Designing a nanobody against a cupin family protein

The target is a quercetin dioxygenase-like cupin family protein from Actinomycetes.

Target sequence: MGESRIARAKDNVTEEYPWGHLDWFVSGALGNSDTLTVGRCTIEPGQANHAHYHPNCDEVLHVLRGTIRHRLDDEYFEMSEGDTISIPSGRIHNATNVGAEQALLMITFSTPERQVVSADAGTTAE

The site consists mostly of loops, including a stretch near the target's C-terminus, and offers a mix of hydrophobic side chains, charged groups and exposed backbone.

Starting nanobody: QVQLVESGGGLVQAGGSLRLSCAASGSLSNIIARGWYRQAPGKQRELVAAILRDGSIFYADSVKGRFTLSRDNAKNTVYLQMNSLKPEDTAVYYCNVAKGRHYWGQGTQVTVSS

Predicted starting complex, target first:
Amino acid sequence: MGESRIARAKDNVTEEYPWGHLDWFVSGALGNSDTLTVGRCTIEPGQANHAHYHPNCDEVLHVLRGTIRHRLDDEYFEMSEGDTISIPSGRIHNATNVGAEQALLMITFSTPERQVVSADAGTTAE
Amino acid sequence: QVQLVESGGGLVQAGGSLRLSCAASGSLSNIIARGWYRQAPGKQRELVAAILRDGSIFYADSVKGRFTLSRDNAKNTVYLQMNSLKPEDTAVYYCNVAKGRHYWGQGTQVTVSS
């Protein structure tokens, strides 16, 4: 009963990608929020997640470790440990790890069910 | 290399209706989404409605039930029917195509008076 309020690290849901992975802590699908999705994005050195946007929510991204180059539409920002960006719904974004170690990014979404629209149209950088 | 021409903005009383049009031309293959964003004074540009590649349509919560997005593929045109307009809907409305990046129309002013 008491432990049902806590998303334990050993029970996190992980999605693997060639660039790194996503760990999910809180969401509607996990049954522990009706309003938020919370996770952590891990990006390997030199890698980047795919450009995308969220039509149904804002995102807050906070750098826990590492250094990234964050794209927001046509603007680019270098962000390091402790920095935070607010990403409005519909803005195309991604992060590139420009450091030598894994980038760890706390990610929070103003919806229990985040939607993703890929900006790459099925084309990937070669 | 996507050109967008929008029309239909204007001044309207609260409770009224407007219909925005956006004709697209240029390189229209591989479009991710088409729709409308808006920007009110002092606020960031926000997504209002979009038709996604799979044909599904997204509406912002603030407009759901009042606005309807539609398209005429023969004319490469999308429409935003805006009903039950509120003063809070006052903004510059931008036609949008997403294809690798966002492409924007010139913006059309919608002003809703109380």

Residues are numbered sequentially along each chain, not by an antibody scheme, and all edits are to the binder. Nothing here is measured in the lab: structures and outcomes alike are computational predictions.

Q: What happens with Arg53Ile in CDR2 and Arg101Ser in CDR3?

A: Arg53 grazes the target's Ala121 and Gly122, while Arg101 forms a salt bridge with its Asp74. The pair is predicted to be harmful, so the starting design remains the running best. No reliable pose emerges; losing the salt bridge is one plausible cause.

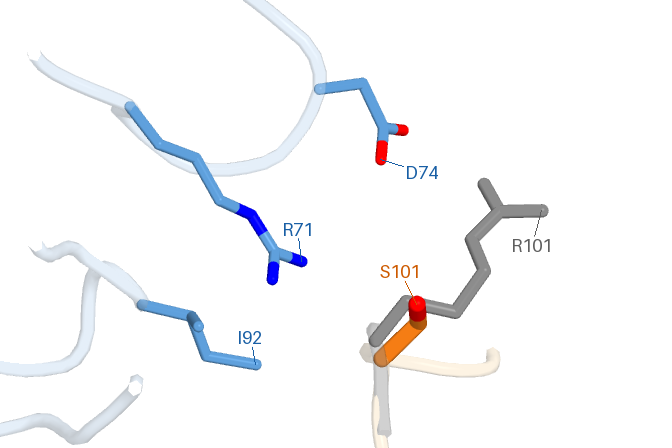
Arg101Ser, with the old side chain gray, the new one orange, and target Arg71, Asp74 and Ile92 blue. The close-ups each come from a single predicted structure, whose polar contacts are dashed; only those that persist from model to model count as bonds in the text.

Q: How do Leu52Arg and Phe58Met fare in CDR2?

A: Leu52 rests on target Val117, and Phe58 on target Pro55 and Asn56. The variant ranks lower and cannot be placed with confidence. A charge beside valine may fit poorly, as may a flexible chain where a ring lay against proline.

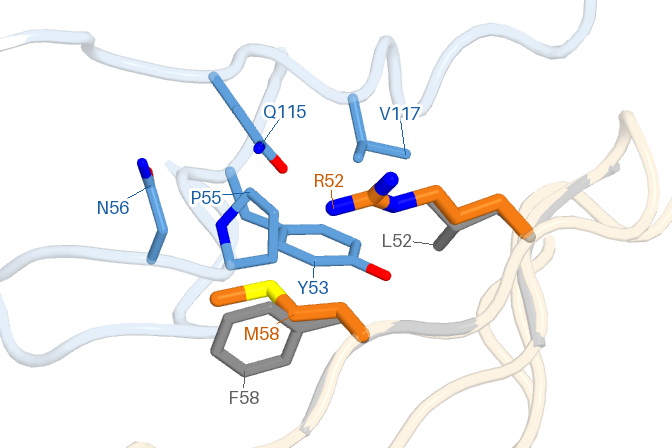
Leu52Arg and Phe58Met, laid onto the earlier pose, near target Pro55, Asn56 and Val117.

Q: What about Ala50Trp with Arg53Tyr, also in CDR2?

A: Ala50 only brushes target Tyr53, and the binder's Arg53 lightly meets target Ala121 and Gly122. The edits are predicted to diminish binding. The model finds no convincing pose, perhaps because two large rings need more room than this surface offers.

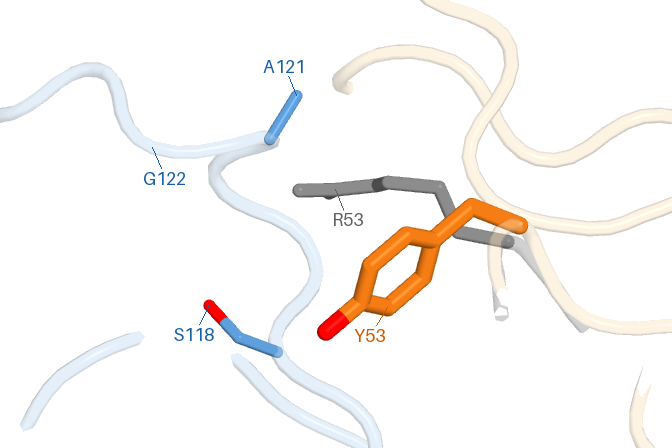
Arg53Tyr, laid onto the earlier pose, near target Ser118, Ala121 and Gly122.

Q: What does Leu52Gly do on its own?

A: The leucine lies against target Val117. Removing its side chain is predicted to boost binding, and this becomes the running best. Gly52 just skims target Val117 and Ser118, and the pose shifts. The binder's Ile32 trades target Ala121 for Ala51, Ile92 and Ser118, while its framework Tyr37 lets go of target Gly90. Less bulk probably lets CDR2 settle against the target's backbone.

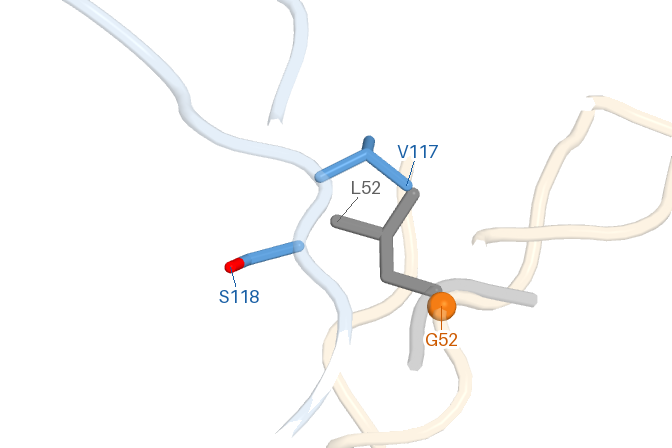
Leu52Gly beside target Val117 and Ser118, with the old binder laid onto the new pose.

Q: With Gly52 in place, what comes of Ser29Leu and Asn30Gln in CDR1?

A: Ser29 has no lasting target contact, and Asn30 leans on target Thr124. The variant ranks far lower. It has no dependable pose, so contacts cannot explain the size of the drop.

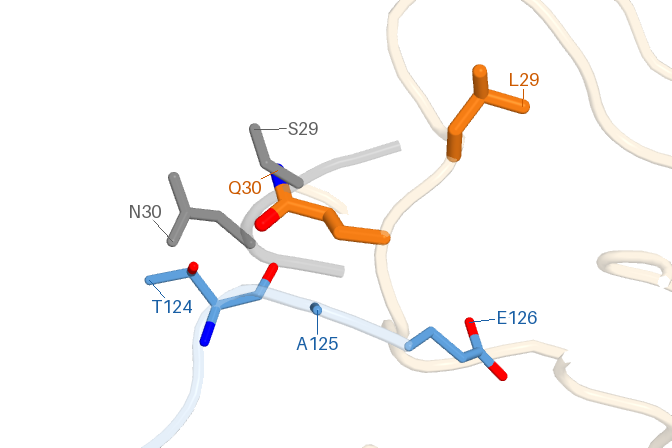
Ser29Leu and Asn30Gln, laid onto the earlier pose, near target Thr124, Ala125 and Glu126.

Q: How does Ala33Thr in CDR1 compare?

A: Ala33 sits against target Tyr53. This single edit is predicted to be very harmful, leaving the binder's placement uncertain. The space by the ring may suit a methyl group but not a branched, partly polar side chain.

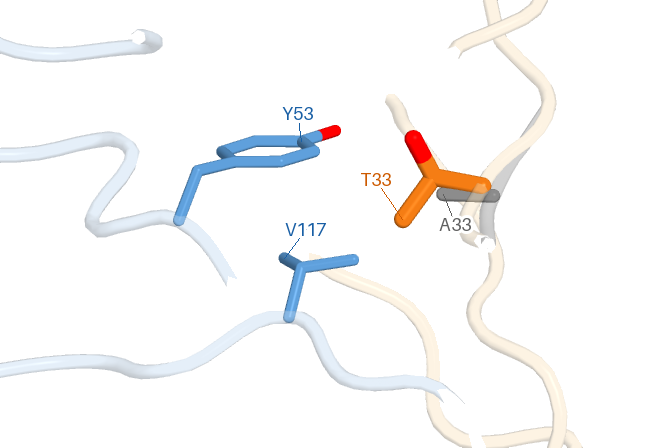
Ala33Thr, laid onto the earlier pose, near target Tyr53 and Val117.

Q: What follows from Asp54Tyr in CDR2 and His102Leu in CDR3?

A: Asp54 shares a backbone hydrogen bond with target Ser118 and touches both it and Asp120. His102 contacts the target's Tyr53 and Ile92 and hydrogen-bonds to its Gly90 backbone. The variant is predicted to bind much more weakly, with no clear pose. Leucine cannot make histidine's side-chain hydrogen bond, and tyrosine may crowd the backbone pairing; either could be responsible.

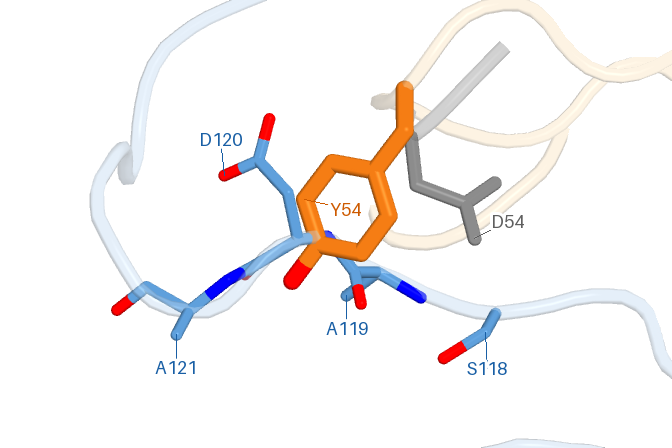
Asp54Tyr, laid onto the earlier pose, along target Ser118 to Ala121.

Q: And if Asp54Tyr comes with Ile32Thr in CDR1?

A: Asp54 pairs with target Ser118, while Ile32 nestles among target Ala51, Ile92, Ser118 and Ala119. This combination ranks far lower and yields no trustworthy pose. A hydroxyl may be unwelcome in that largely nonpolar spot, though Asp54Tyr could account for both this result and the previous one.

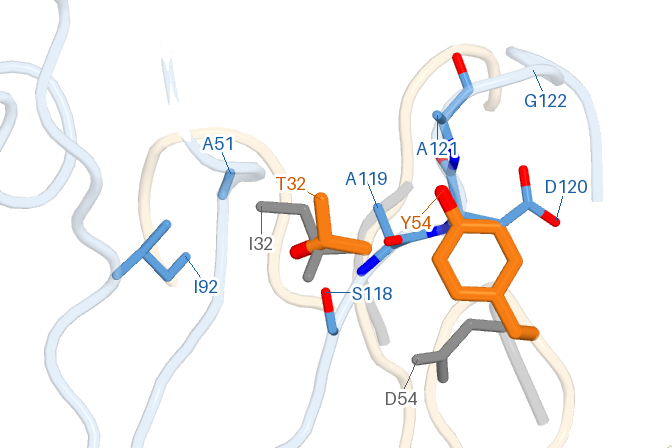
Ile32Thr and Asp54Tyr, laid onto the earlier pose, near target Ala51, Ile92 and Ser118 to Gly122.

Q: What is the effect of Ser29Ile in CDR1 and Lys99His in CDR3?

A: Ser29 makes no stable contact, and Lys99 scarcely reaches target Ile92. The pair is predicted to diminish binding. Ile29 stays unengaged, and His99 meets target Ala121 in a shifted pose. The binder's Arg53 and Gly100 gain contacts with target Glu126 and Ala119 respectively, but its Ile32 loses target Ala51, Ile92 and Ser118, which may outweigh those gains.

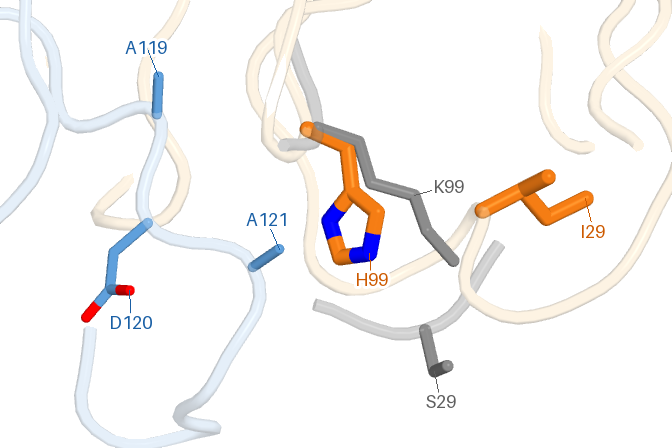
Ser29Ile and Lys99His with target Ala119 to Ala121, the old binder laid onto the new pose.

Q: What does Asn30Met do alone?

A: Asn30 touches target Thr124. The edit is predicted to be harmful, and the pose is unresolved. A long, nonpolar side chain may be a poor match for this polar end of the target.

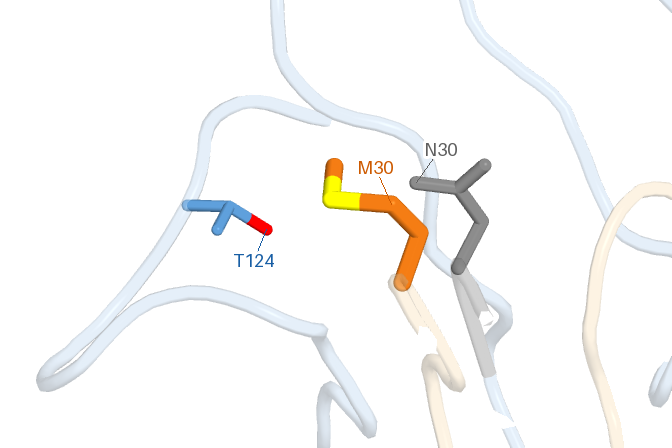
Asn30Met beside target Thr124.

Q: How about Ile31Phe, next door in CDR1?

A: Ile31 has no consistent partner on the target. The variant ranks lower. Phe31 grazes target Ala119, which the binder's Ile32 no longer covers, and backbone hydrogen bonds from Arg53 to target Ser118 and from Gly100 to target Asp74 disappear. The ring seems to disturb the interface while adding little.

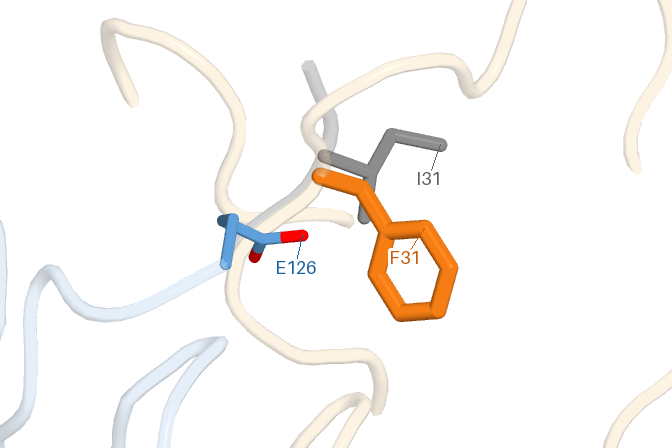
Ile31Phe with target Glu126.

Q: What happens with Gly52Tyr in CDR2 and Gly100Lys in CDR3?

A: Gly52 skims target Val117 and Ser118, and the Gly100 backbone hydrogen-bonds to target Arg71 and Asp74. The edits are predicted to diminish binding sharply, and no firm pose results. Restored bulk at position 52 may push CDR2 away, and lysine may be repelled by target Arg71.

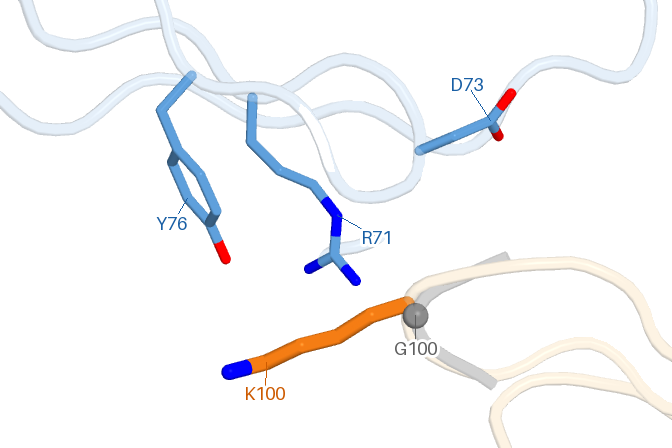
Gly100Lys, laid onto the earlier pose, near target Arg71, Asp73 and Tyr76.

Q: What happens with Arg53Glu and Gly100Leu?

A: Arg53 now pairs backbones with the target's Ser118, touches its Ala119 and Thr123, and forms a salt bridge with its Asp120. Gly100 bonds to target Arg71 and Asp74. The variant is predicted to bind more tightly and becomes the running best.

Glu53 loses the salt bridge but keeps the backbone bond and lies against target Ala119 and Asp120. Leu100 still bonds to target Arg71 and now packs against Asp74. The binder's Lys99 gains a backbone bond to target Arg71, and its Arg101 regains the salt bridge with target Asp74. A better seated CDR3 may explain the gain, though neither edit is tested alone.

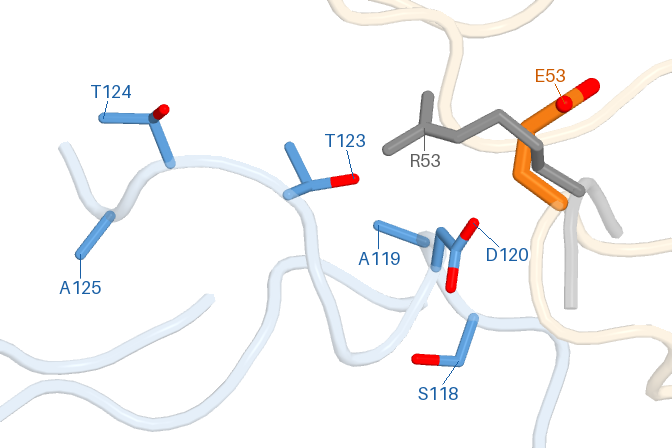
Arg53Glu near target Ser118, Ala119, Asp120 and Thr123.

Q: On this new base, how do Ile32Pro and the CDR2 edit Ser56Gly fare?

A: Ile32 contacts target Ala51, Ile92, Ser118 and Ala119, and Ser56 hydrogen-bonds to the target's Ser118 backbone. The pair is predicted to be very harmful. Neither new residue holds a steady contact, the pose moves, and the binder's Asp54 and Ala98 lose target Ser118 and Ile92 respectively. Proline may distort CDR1, while glycine removes the bonding hydroxyl.

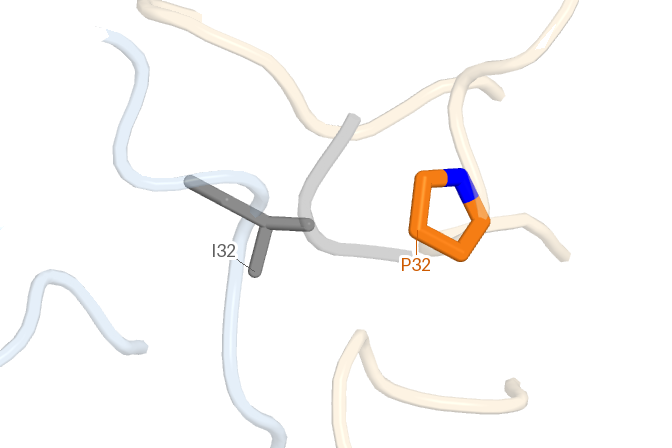
Ile32Pro, with the old binder laid onto the new pose and no target residue close enough to draw.

Q: What about Ile32Val with Asp54Asn?

A: Ile32 has those same partners, while Asp54 bonds to target Ser118 and lies against Asp120. The edits are predicted to be helpful, and both join the running best. Val32 keeps all but target Ile92, and Asn54 retains the backbone bond while leaving target Asp120. The binder's Asn30 gains contact with target Thr123 and a hydrogen bond to Glu126. Removing a negative charge near target Asp120 may ease repulsion, but valine's share cannot be separated.

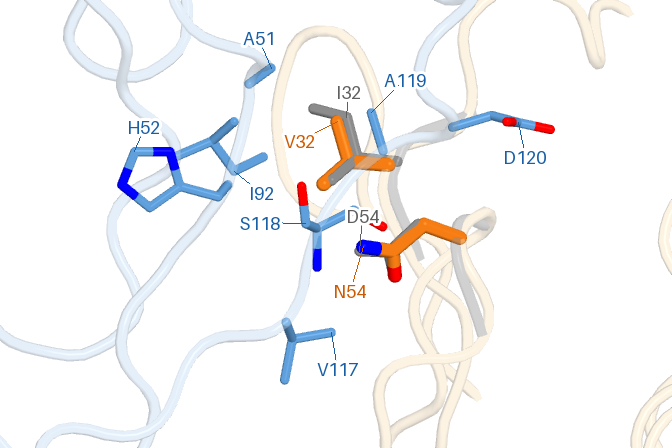
Ile32Val and Asp54Asn near target Ala51, Ile92 and Val117 to Asp120.

Q: What do Ser56Trp and Phe58Trp do to CDR2?

A: Ser56 bonds to the target's Ser118 backbone, and Phe58 rests on target Pro55 and Gln115. The variant ranks far lower. Trp58 keeps both partners and adds a hydrogen bond to Gln115, but Trp56 merely brushes target Val116, and the binder's Val32 loses target Ala119. The missing serine bond is a likely contributor.

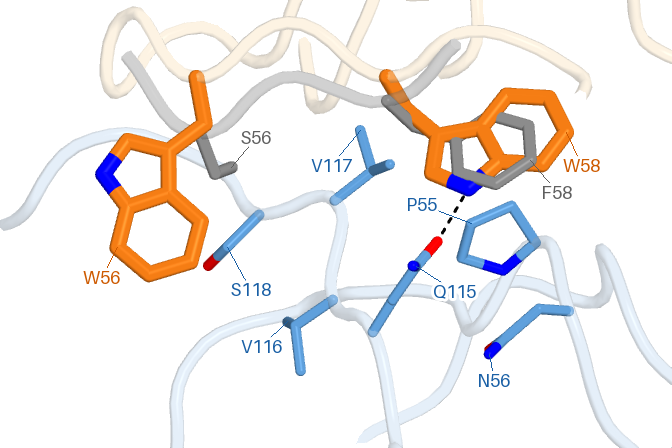
Ser56Trp and Phe58Trp near target Pro55, Asn56 and Gln115 to Ser118.

Q: How does Ser56Tyr with Arg101Ser compare?

A: Ser56 bonds to target Ser118, and Arg101 pairs with target Asp74. This variant is predicted to bind more weakly. Tyr56 hydrogen-bonds to target Gln115 and touches Val117, while Ser101 only grazes target Arg71, Asp73 and Ile92. The binder's Asn30 and Ala50 also lose contacts. The tyrosine's gains apparently cannot repay the lost hydrogen bond and salt bridge.

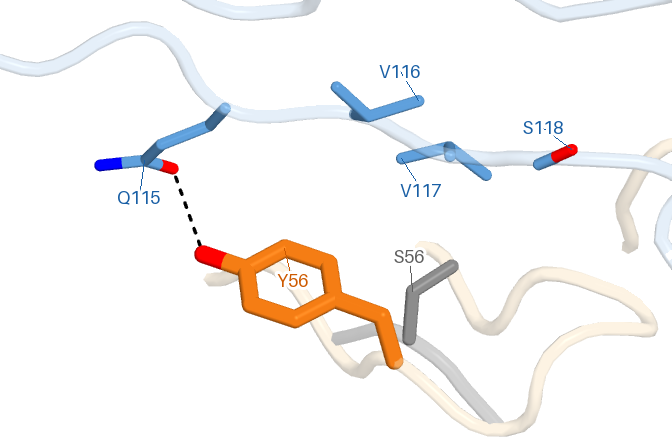
Ser56Tyr along target Gln115 to Ser118.

Q: What is the effect of Asn30His?

A: Asn30 touches target Thr123 and hydrogen-bonds to Glu126. The edit is predicted to be harmless, ranking about level, and is not carried forward. His30 has no steady contact, and the binder's Ala50 loses target Val117. The asparagine's contacts therefore seem dispensable, so methionine's earlier cost probably involves more than lost contact.

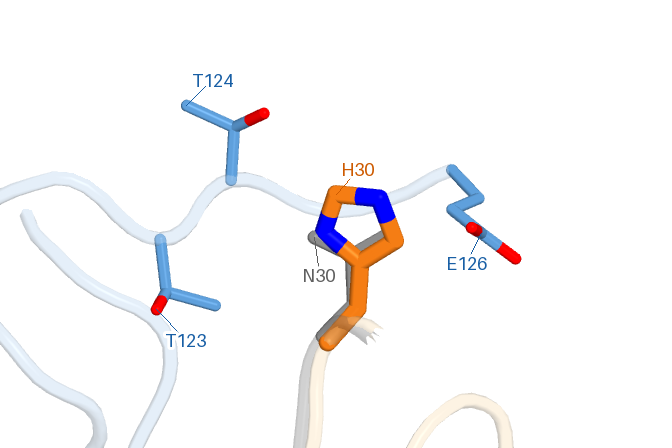
Asn30His near target Thr123, Thr124 and Glu126.

Q: What does Ala98Val do in CDR3?

A: Ala98 sits against target Ile92. The edit is predicted to diminish binding greatly. Val98 still meets Ile92, but the binder's Asn30, Val32 and Leu100 lose target Thr123, Ser118 and Asp74 respectively. The extra bulk may act as a wedge in a close fit.

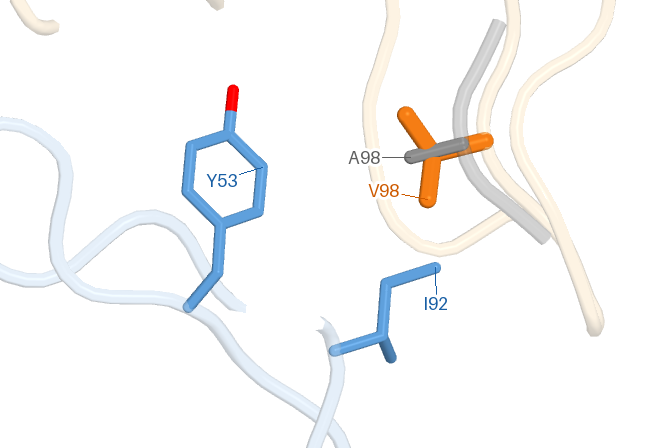
Ala98Val beside target Tyr53 and Ile92.

After the last round, the overall best carries Ile32Val, Leu52Gly, Arg53Glu, Asp54Asn and Gly100Leu. It ranks far higher than the start, and its interface is predicted with confidence.

Final nanobody: QVQLVESGGGLVQAGGSLRLSCAASGSLSNIVARGWYRQAPGKQRELVAAIGENGSIFYADSVKGRFTLSRDNAKNTVYLQMNSLKPEDTAVYYCNVAKLRHYWGQGTQVTVSS

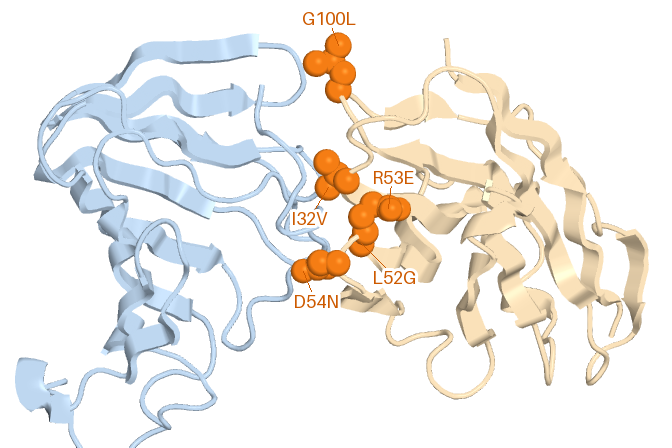
The final complex, with the target pale blue, the binder pale orange and side chains that differ from the start as orange spheres.

The predictions favor a binder whose CDR2 lies close along the target's backbone at Ser118. That means glycine at position 52, backbone hydrogen bonds from Glu53 and Asn54, and a serine hydroxyl at 56, with Phe58 covering target Pro55. They also favor compact nonpolar side chains: Val32 against target Ala51 and Ala119, Ala33 against target Tyr53, and Ala98 against target Ile92. In CDR3, the backbone at 99 and 100 bonds to target Arg71, Leu100 and a positive Arg101 engage target Asp74, and His102 bonds to target Gly90.

The clearest things to avoid, judging by single edits, are branched replacements for the alanines at 33 and 98, followed by methionine at 30 and phenylalanine at 31. Paired edits argue less directly against large rings at 52, 54 and 56, threonine or proline at 32, and giving up Arg101 or His102. Throughout, a new contact is a poor guide unless the rest of the modelled interface stays well seated.